The target is a PIN domain-containing protein from Sulfolobaceae.

Target sequence: MDNLLKFSGFNISSSGSTVDTLILLYPKLINLACLYIFNMFAVISPSAFGKLKEILGSNKNYKFVITTLGVSFAIKSGIDIDSALDRGVIVRAFSHKPPKVGNLPQYESEAIMVAFELNALLIAEDKDVINKAKELGVNAIPIEELLASS

Starting binder: VEILRLGRVLLIIFEDEDEDEEGGGRRRRYRVVYFDIENKQFYSFADFDTEEEVELLKRYFRRFKFLPPQ

Here is the predicted structure of the unmutated complex.
Amino acid sequence: MDNLLKFSGFNISSSGSTVDTLILLYPKLINLACLYIFNMFAVISPSAFGKLKEILGSNKNYKFVITTLGVSFAIKSGIDIDSALDRGVIVRAFSHKPPKVGNLPQYESEAIMVAFELNALLIAEDKDVINKAKELGVNAIPIEELLASS
Amino acid sequence: VEILRLGRVLLIIFEDEDEDEEGGGRRRRYRVVYFDIENKQFYSFADFDTEEEVELLKRYFRRFKFLPPQ
Repeated sequence: MDNLLKFSGFNISSSGSTVDTLILLYPKLINLACLYIFNMFAVISPSAFGKLKEILGSNKNYKFVITTLGVSFAIKSGIDIDSALDRGVIVRAFSHKPPKVGNLPQYESEAIMVAFELNALLIAEDKDVINKAKELGVNAIPIEELLASS
Repeated sequence: VEILRLGRVLLIIFEDEDEDEEGGGRRRRYRVVYFDIENKQFYSFADFDTEEEVELLKRYFRRFKFLPPQ
């Protein structure tokens, strides 16, 4: 049972409701469902960069994001991001100096804070990153979960 | 100091001048900082050890599709 279908199918329809009521309610319900179910952005934590090609090729309706410190991490780690740039991955920094989140490195802290700022999904492989993101209210999933839903 | 610009974002590259003692340059450290011209704020910074790393960052930076903060 798909939550989106449930939302789009749920209609106070109602009896007493008229076409005018439905017109007024549907635009708001559709907008809310789109915001709630359809995440526009998905931030890729540096812990998941080992599978960038798989993530970007998952053909999801996300705009994938990597962070500026994530780019620096990839360079230092010898991870090639040319194909990600060719695919138009978005690059974003946190709007301020990112605080250090727990004991995580700054490049993971930035990924979490950007995901928080964008209200985005965070895709990670490191359990500590995922757990800390969830503590801050960020929707974080492991790579396997993203790819299994393909 | 080297500065590259892409839209509203500056990539600012500081090259540490080594001291006399040798190891200086040890490897010549480079500090890279992003600056948002409209928000007038520095973002995170990163340090690199080699010129090759910095050159790769510069090539990447020119291809970035930035989403600026609000």

All structures and binding changes here are computed, and none has been measured.

## Candidate 1

What follows from glutamate in place of the binder's Asp47, asparagine in place of Thr50 and arginine in place of Lys65? Through their backbones, Asp47 and Lys65 hydrogen-bond to target Lys76 and Val91 respectively; Thr50 has no lasting contact.

Prediction: Binding is essentially unchanged, so the starting design remains the baseline. Arg65 adds contact with target Gly88, and the backbone bonds persist, probably because they depend little on side chains.

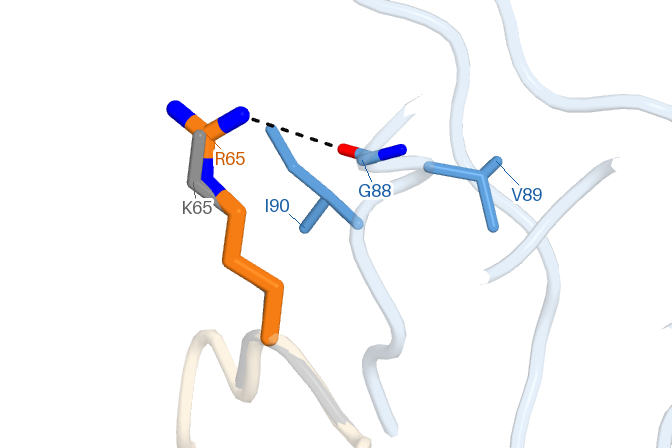
Arginine (orange) in place of Lys65 (gray), near target Gly88, Val89 and Ile90 (blue). In every panel, a dashed line is a polar contact in that particular model; only those that persist from model to model count as bonds in the text.

## Candidate 2

What about tryptophan in place of Ser44, lysine in place of Arg63 and glutamine in place of Phe66? Ser44 touches target Leu69, Arg63 forms salt bridges with target Asp82 and Asp86, and Phe66 meets target Thr68.

Prediction: The modelled interface deteriorates sharply. No reliable binding arrangement emerges, leaving the cause unclear.

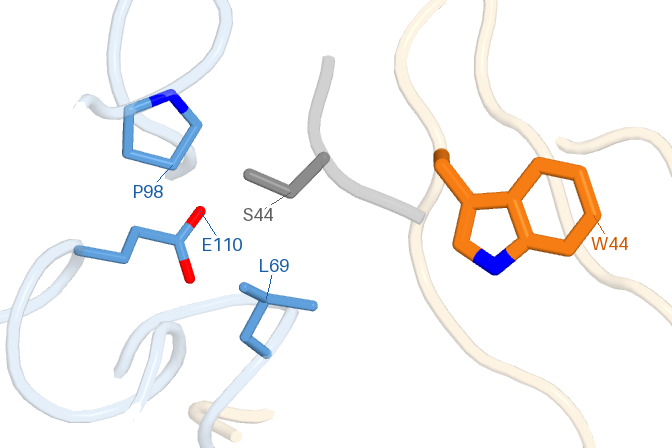
Tryptophan in place of Ser44, overlaid on the baseline pose near target Leu69.

## Candidate 3

How does the binder fare with arginine in place of Tyr60, alanine in place of Pro68 and tryptophan in place of Pro69? Tyr60 lies against target Ile75, Ile81 and Leu85; the prolines adjoin target Arg92.

Prediction: It comes out far behind. Arg60 pairs with target Asp80 and Asp82 but leaves Ile75, while Trp69 reaches target Ala93. The new bonds may not repay the lost hydrophobic packing.

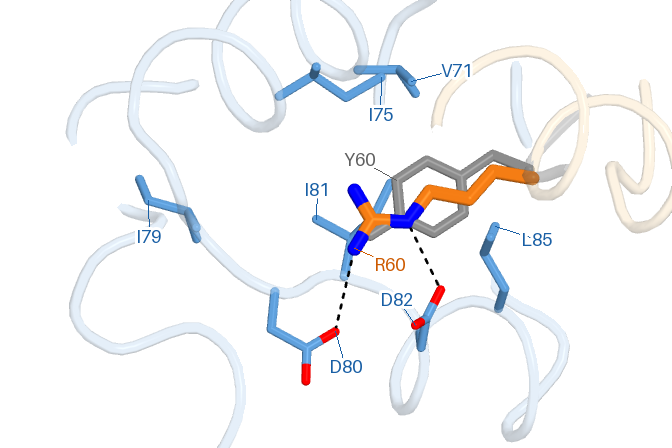
Arginine in place of Tyr60, near target Ile75, Asp80 and Asp82.

## Candidate 4

What happens with serine in place of Tyr34, glutamate in place of Arg63 and tyrosine in place of Pro69? The originals contact target Thr68, Asp82/Asp86 and Arg92/Ser95, respectively.

Prediction: A large loss is expected. Tyr69 keeps the proline's partners, but the binder shifts and Ser34 loses target Thr68. The target's aspartates probably repel Glu63.

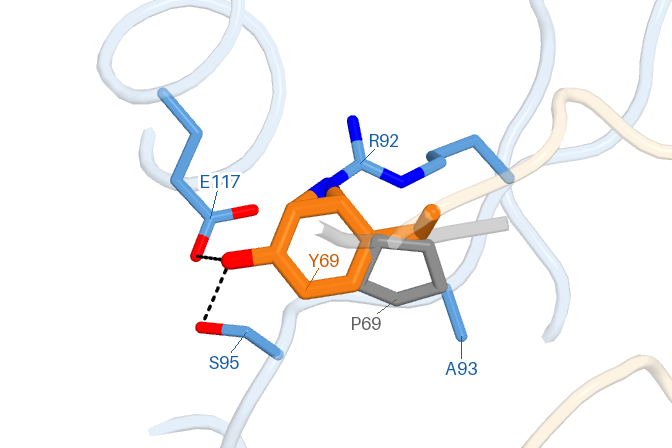
Tyrosine in place of Pro69, near target Arg92 and Ser95.

## Candidate 5

What comes of tyrosine in place of Ser44, tryptophan in place of Asp47 and methionine in place of Arg63? Their current target partners are Leu69, Lys76 and Asp82/Asp86, respectively.

Prediction: The substitutions strongly destabilize the modelled complex. Tyr44 adds a hydrogen bond to target Ser72 and Trp47 keeps the backbone bond, but losing the salt bridges at position 63 may matter more.

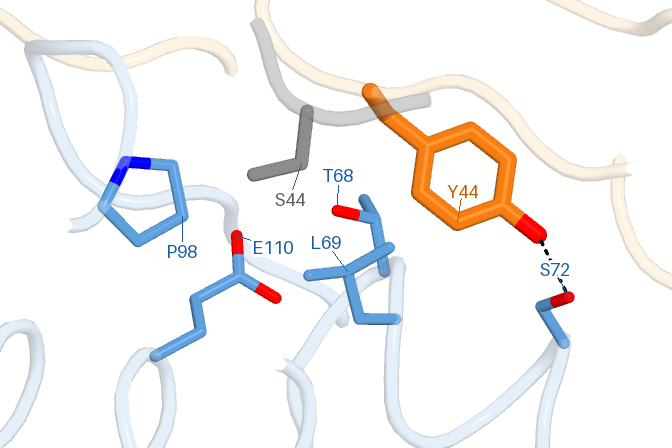
Tyrosine in place of Ser44, near target Thr68, Leu69 and Ser72.

## Candidate 6

What about valine in place of Phe45, glycine in place of Leu56 and tyrosine in place of Arg63? Phe45 grazes target Leu69, Leu56 rests on target Ile75, and Arg63 engages the target's aspartates.

Prediction: This candidate falls far behind, with no dependable pose. Glycine may loosen the binder's helix, and tyrosine cannot supply a positive charge.

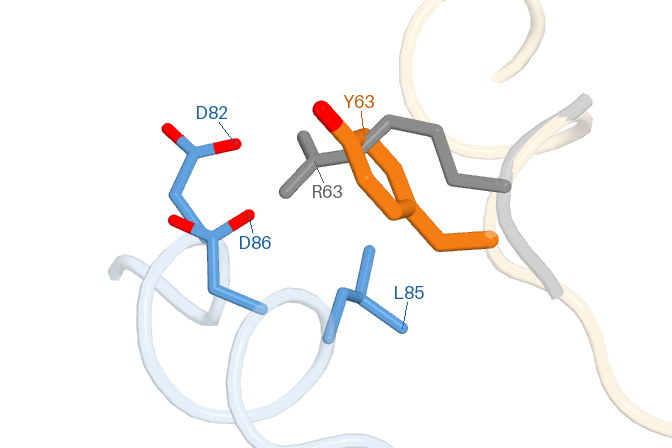
Tyrosine in place of Arg63, overlaid on the baseline pose near target Asp82 and Asp86.

## Candidate 7

What changes with alanine in place of Tyr43, lysine in place of Glu53 and tyrosine in place of Arg63? The originals meet target Ala93/Ser95, Ile75 and Asp82/Asp86, respectively.

Prediction: The modelled interface deteriorates. Lys53 still reaches target Ile75, but Ala43 and Tyr63 make only glancing contact, suggesting a cost in packing and charge pairing.

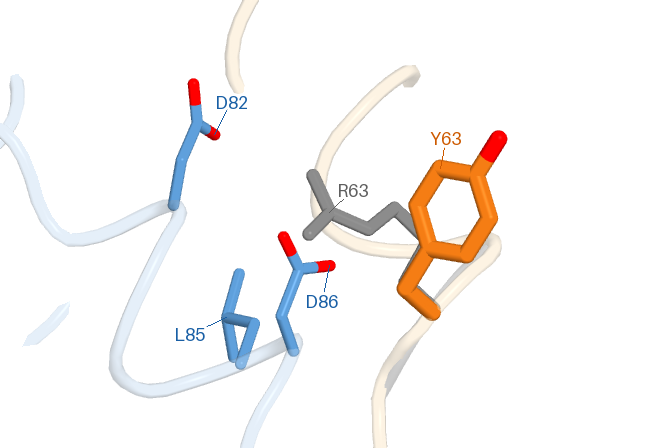
Tyrosine in place of Arg63, near target Asp82, Leu85 and Asp86.

## Candidate 8

How about leucine in place of Glu53, methionine in place of Tyr60 and leucine in place of Phe64? Glu53 and Tyr60 touch target Ile75; Phe64 covers target Val71, Leu85 and Val91.

Prediction: The computed loss is large, and the binder cannot be placed reliably. Aliphatic side chains may fill this hydrophobic patch less well than rings.

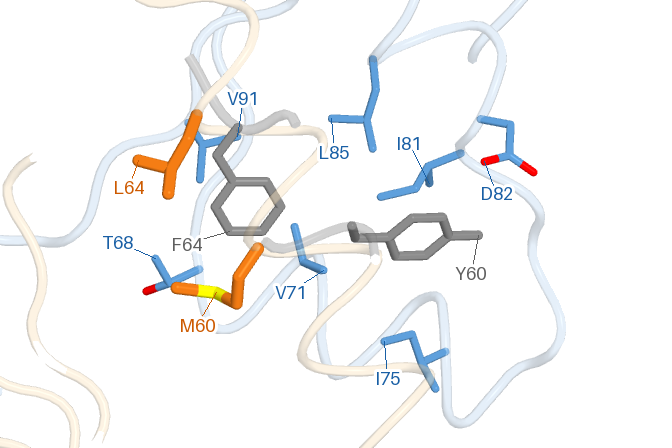
Methionine in place of Tyr60 and leucine in place of Phe64, overlaid on the baseline pose near target Ile75 and Leu85.

## Candidate 9

What results from lysine in place of Tyr43, threonine in place of Leu57 and alanine in place of Tyr60? Tyr43 contacts target Ala93 and Ser95; the others, on the binder's helix, meet target Ile75.

Prediction: The modelled complex is greatly destabilized. Its geometry is uncertain, though the smaller helix residues plausibly leave hydrophobic surface uncovered.

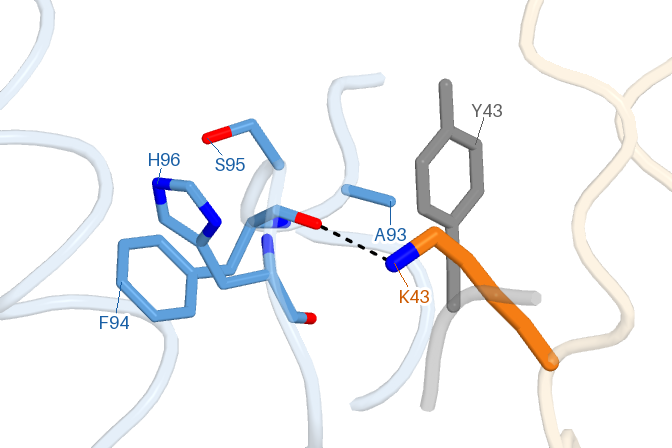
Lysine in place of Tyr43, with target Ala93 and Ser95.

## Candidate 10

What about alanine in place of Tyr43 and glutamate in place of both Phe64 and Pro68? The rings contact target Ala93/Ser95 and Val71/Leu85/Val91, respectively; Pro68 brushes target Arg92.

Prediction: A steep loss is computed, without a trustworthy pose. Putting charged Glu64 against hydrophobic residues could contribute.

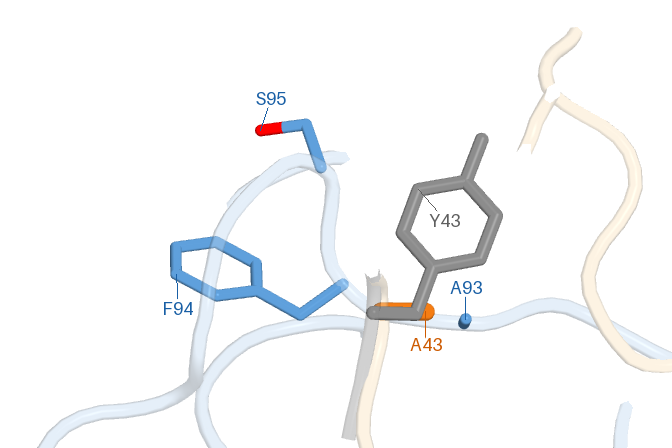
Alanine in place of Tyr43, overlaid on the baseline pose near target Ala93 and Ser95.

## Candidate 11

What happens with arginine in place of Gln41, phenylalanine in place of Tyr43 and lysine in place of Arg63? Gln41 skims target Ser95 and His96, Tyr43 meets target Ala93 and Ser95, and Arg63 pairs with the target's aspartates.

Prediction: This candidate comes out ahead and becomes the baseline. Arg41 hydrogen-bonds to the backbone of target Ser95, Phe43 retains target Ala93, and Lys63 preserves the salt bridges. The added bond may help, though no substitution is tested alone.

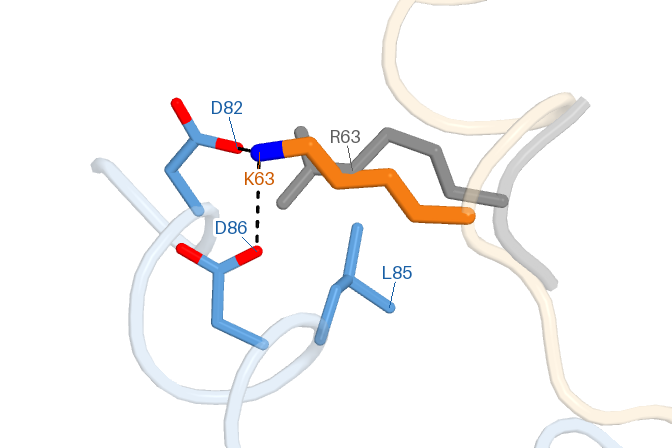
Lysine in place of Arg63, near target Asp82, Leu85 and Asp86.

## Candidate 12

What follows from asparagine in place of Lys63, valine in place of Phe66 and glutamine in place of Leu67? Lys63 pairs with the target's aspartates, Phe66 touches target Val91, and Leu67 nestles among target Phe41, Ile90, Arg92 and Leu118.

Prediction: The modelled interface deteriorates badly. Val66 keeps its contact, but Asn63 forms no salt bridges and Gln67 loses target Phe41 and Leu118; either could be costly.

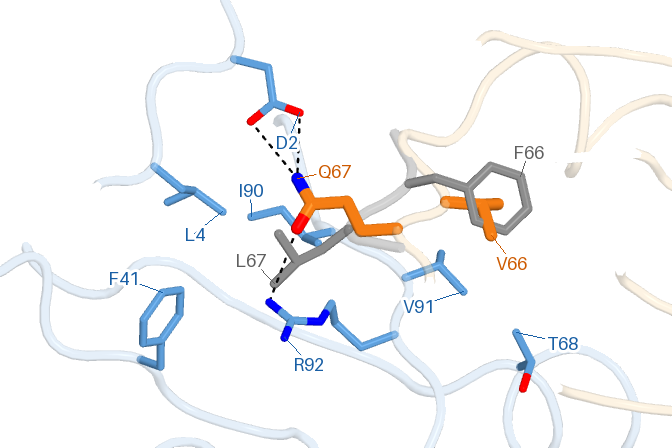
Glutamine in place of Leu67 and valine in place of Phe66, near target Phe41 and Val91.

## Candidate 13

How about histidine in place of Ala46, tyrosine in place of Lys63 and tryptophan in place of Leu67? Ala46 scarcely reaches target Ser72, while the others engage target Asp82/Asp86 and the Phe41 patch, respectively.

Prediction: It trails the baseline widely. His46 hydrogen-bonds to target Ser72, which apparently cannot offset the missing salt bridges and lost contact with target Leu118.

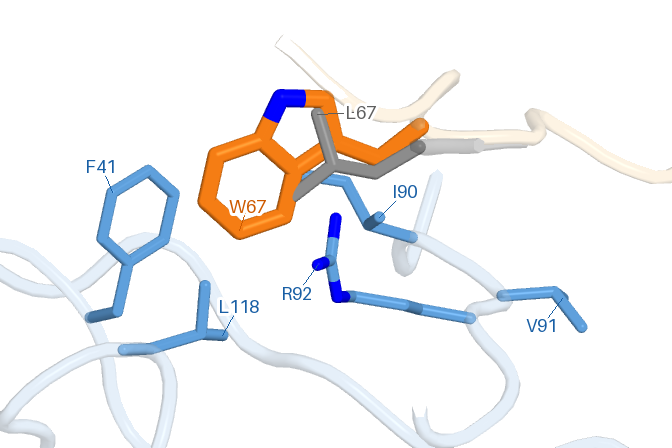
Tryptophan in place of Leu67, near target Phe41, Ile90 and Leu118.

## Candidate 14

What comes of aspartate in place of Tyr34, methionine in place of Phe43 and serine in place of Glu53? The originals rest on target Thr68, Ala93 and Ile75, respectively.

Prediction: The expected loss is large. Asp34 hydrogen-bonds to target Thr68, Met43 moves to target His96, and Ser53 nearly loses contact. Reduced packing may explain why the binder shifts, separating its Lys63 from target Asp82.

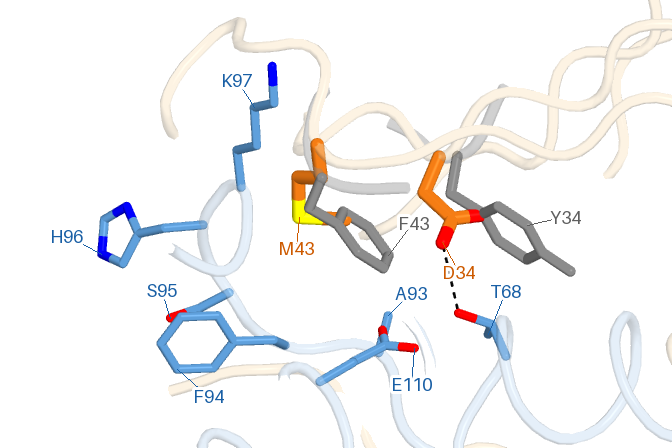
Methionine in place of Phe43 and aspartate in place of Tyr34, near target His96 and Thr68, with the old binder overlaid on the new pose.

## Candidate 15

What about glutamine in place of Glu53 and isoleucine in place of both Phe64 and Leu67? Their target partners include Ile75, Val71 and Leu118, respectively.

Prediction: These substitutions destabilize the modelled complex. Gln53 keeps its contact, but the isoleucines miss target Val71 and Leu118, suggesting that shape matters alongside hydrophobicity.

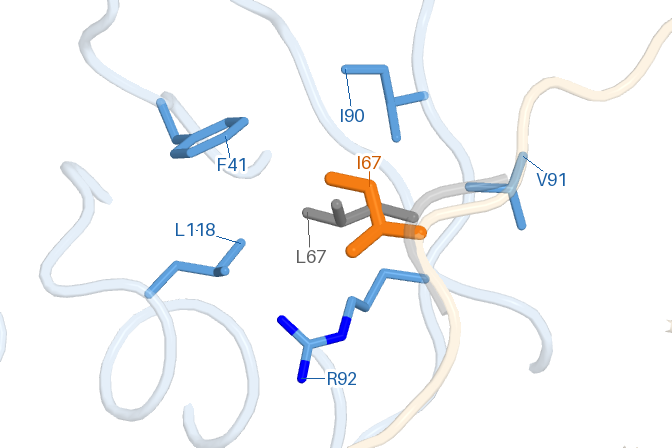
Isoleucine in place of Leu67, near target Phe41, Ile90 and Leu118.

## Candidate 16

What changes with glycine in place of Leu57, isoleucine in place of Phe66 and phenylalanine in place of Leu67? The originals contact target Ile75, Val91 and the Phe41 patch, respectively.

Prediction: The design lands far behind. Ile66 holds its contact, but Gly57 hardly reaches target Ile75 and Phe67 loses target Phe41 and Leu118. Poorer packing and a floppier helix are plausible causes.

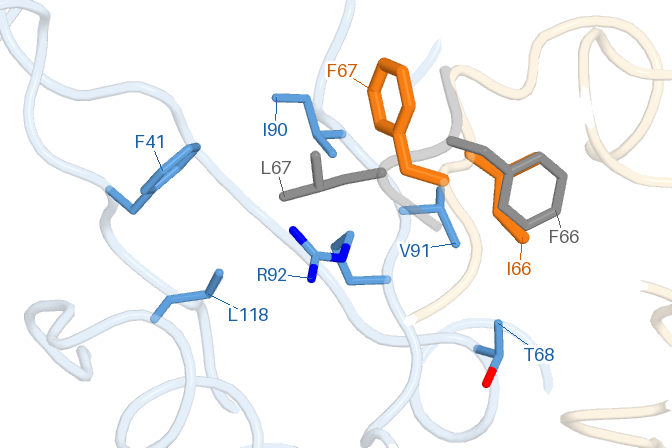
Phenylalanine in place of Leu67 and isoleucine in place of Phe66, near target Phe41 and Val91.

## Candidate 17

What results from leucine in place of Phe43, glutamate in place of Phe45 and asparagine in place of Lys65? Phe43 touches target Ala93, Phe45 grazes target Leu69, and Lys65 shares a backbone hydrogen bond with target Val91.

Prediction: The modelled interface improves, and all three substitutions are kept. Leu43 adds target Ser95, Asn65 hydrogen-bonds to the backbone of target Gly88, and Glu45 stays peripheral. A closer fit to the target's loops may help, though Gly88 contact brought no net gain in candidate 1.

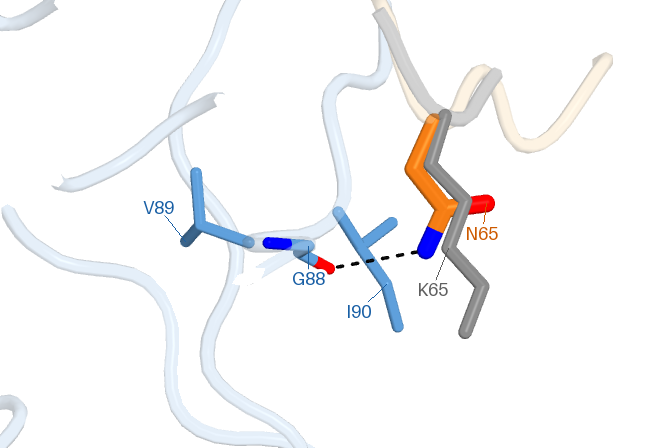
Asparagine in place of Lys65, near target Gly88, Val89 and Ile90.

## What does this target want from a binder?

Candidate 17 is predicted to be the best overall, carrying Arg41, Leu43, Glu45, Lys63 and Asn65 as its changes from the start.

Final sequence: VEILRLGRVLLIIFEDEDEDEEGGGRRRRYRVVYFDIENKRFLSEADFDTEEEVELLKRYFRKFNFLPPQ

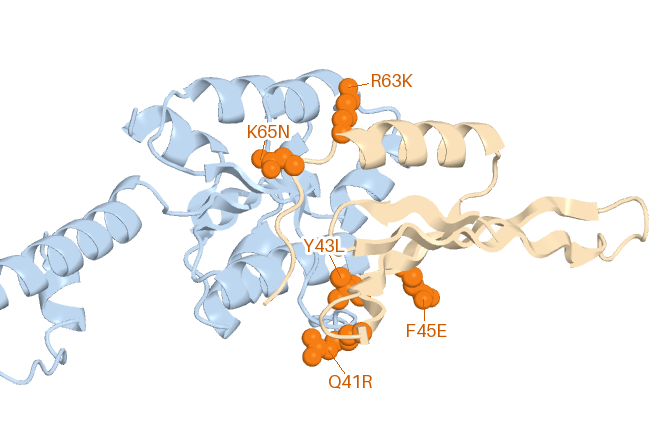
The final complex, with the target pale blue, the binder pale orange and side chains that differ from the start as orange spheres.

The predictions favor lysine or arginine at binder position 63, facing target Asp82 and Asp86. They also favor hydrophobic cover: binder Phe48, Leu56 and Leu57 around target Ile75, aromatic Tyr60 and Phe64 over target Leu85, and Tyr34 on target Thr68. Binder positions 65 and 67 bond to the backbone of target Val91, with leucine preferred at 67 beside target Phe41 and Ile90.

There is more freedom at binder positions 41, 43 and 65, where hydrogen-bond donors at 41 and 65 and leucine at 43 appear to suit the target's loops. Because substitutions came in groups, individual preferences remain inferences. The predictions argue against removing the positive charge at 63, replacing the rings at 60 and 64, reshaping Leu67, or putting glycine in the binder's helix.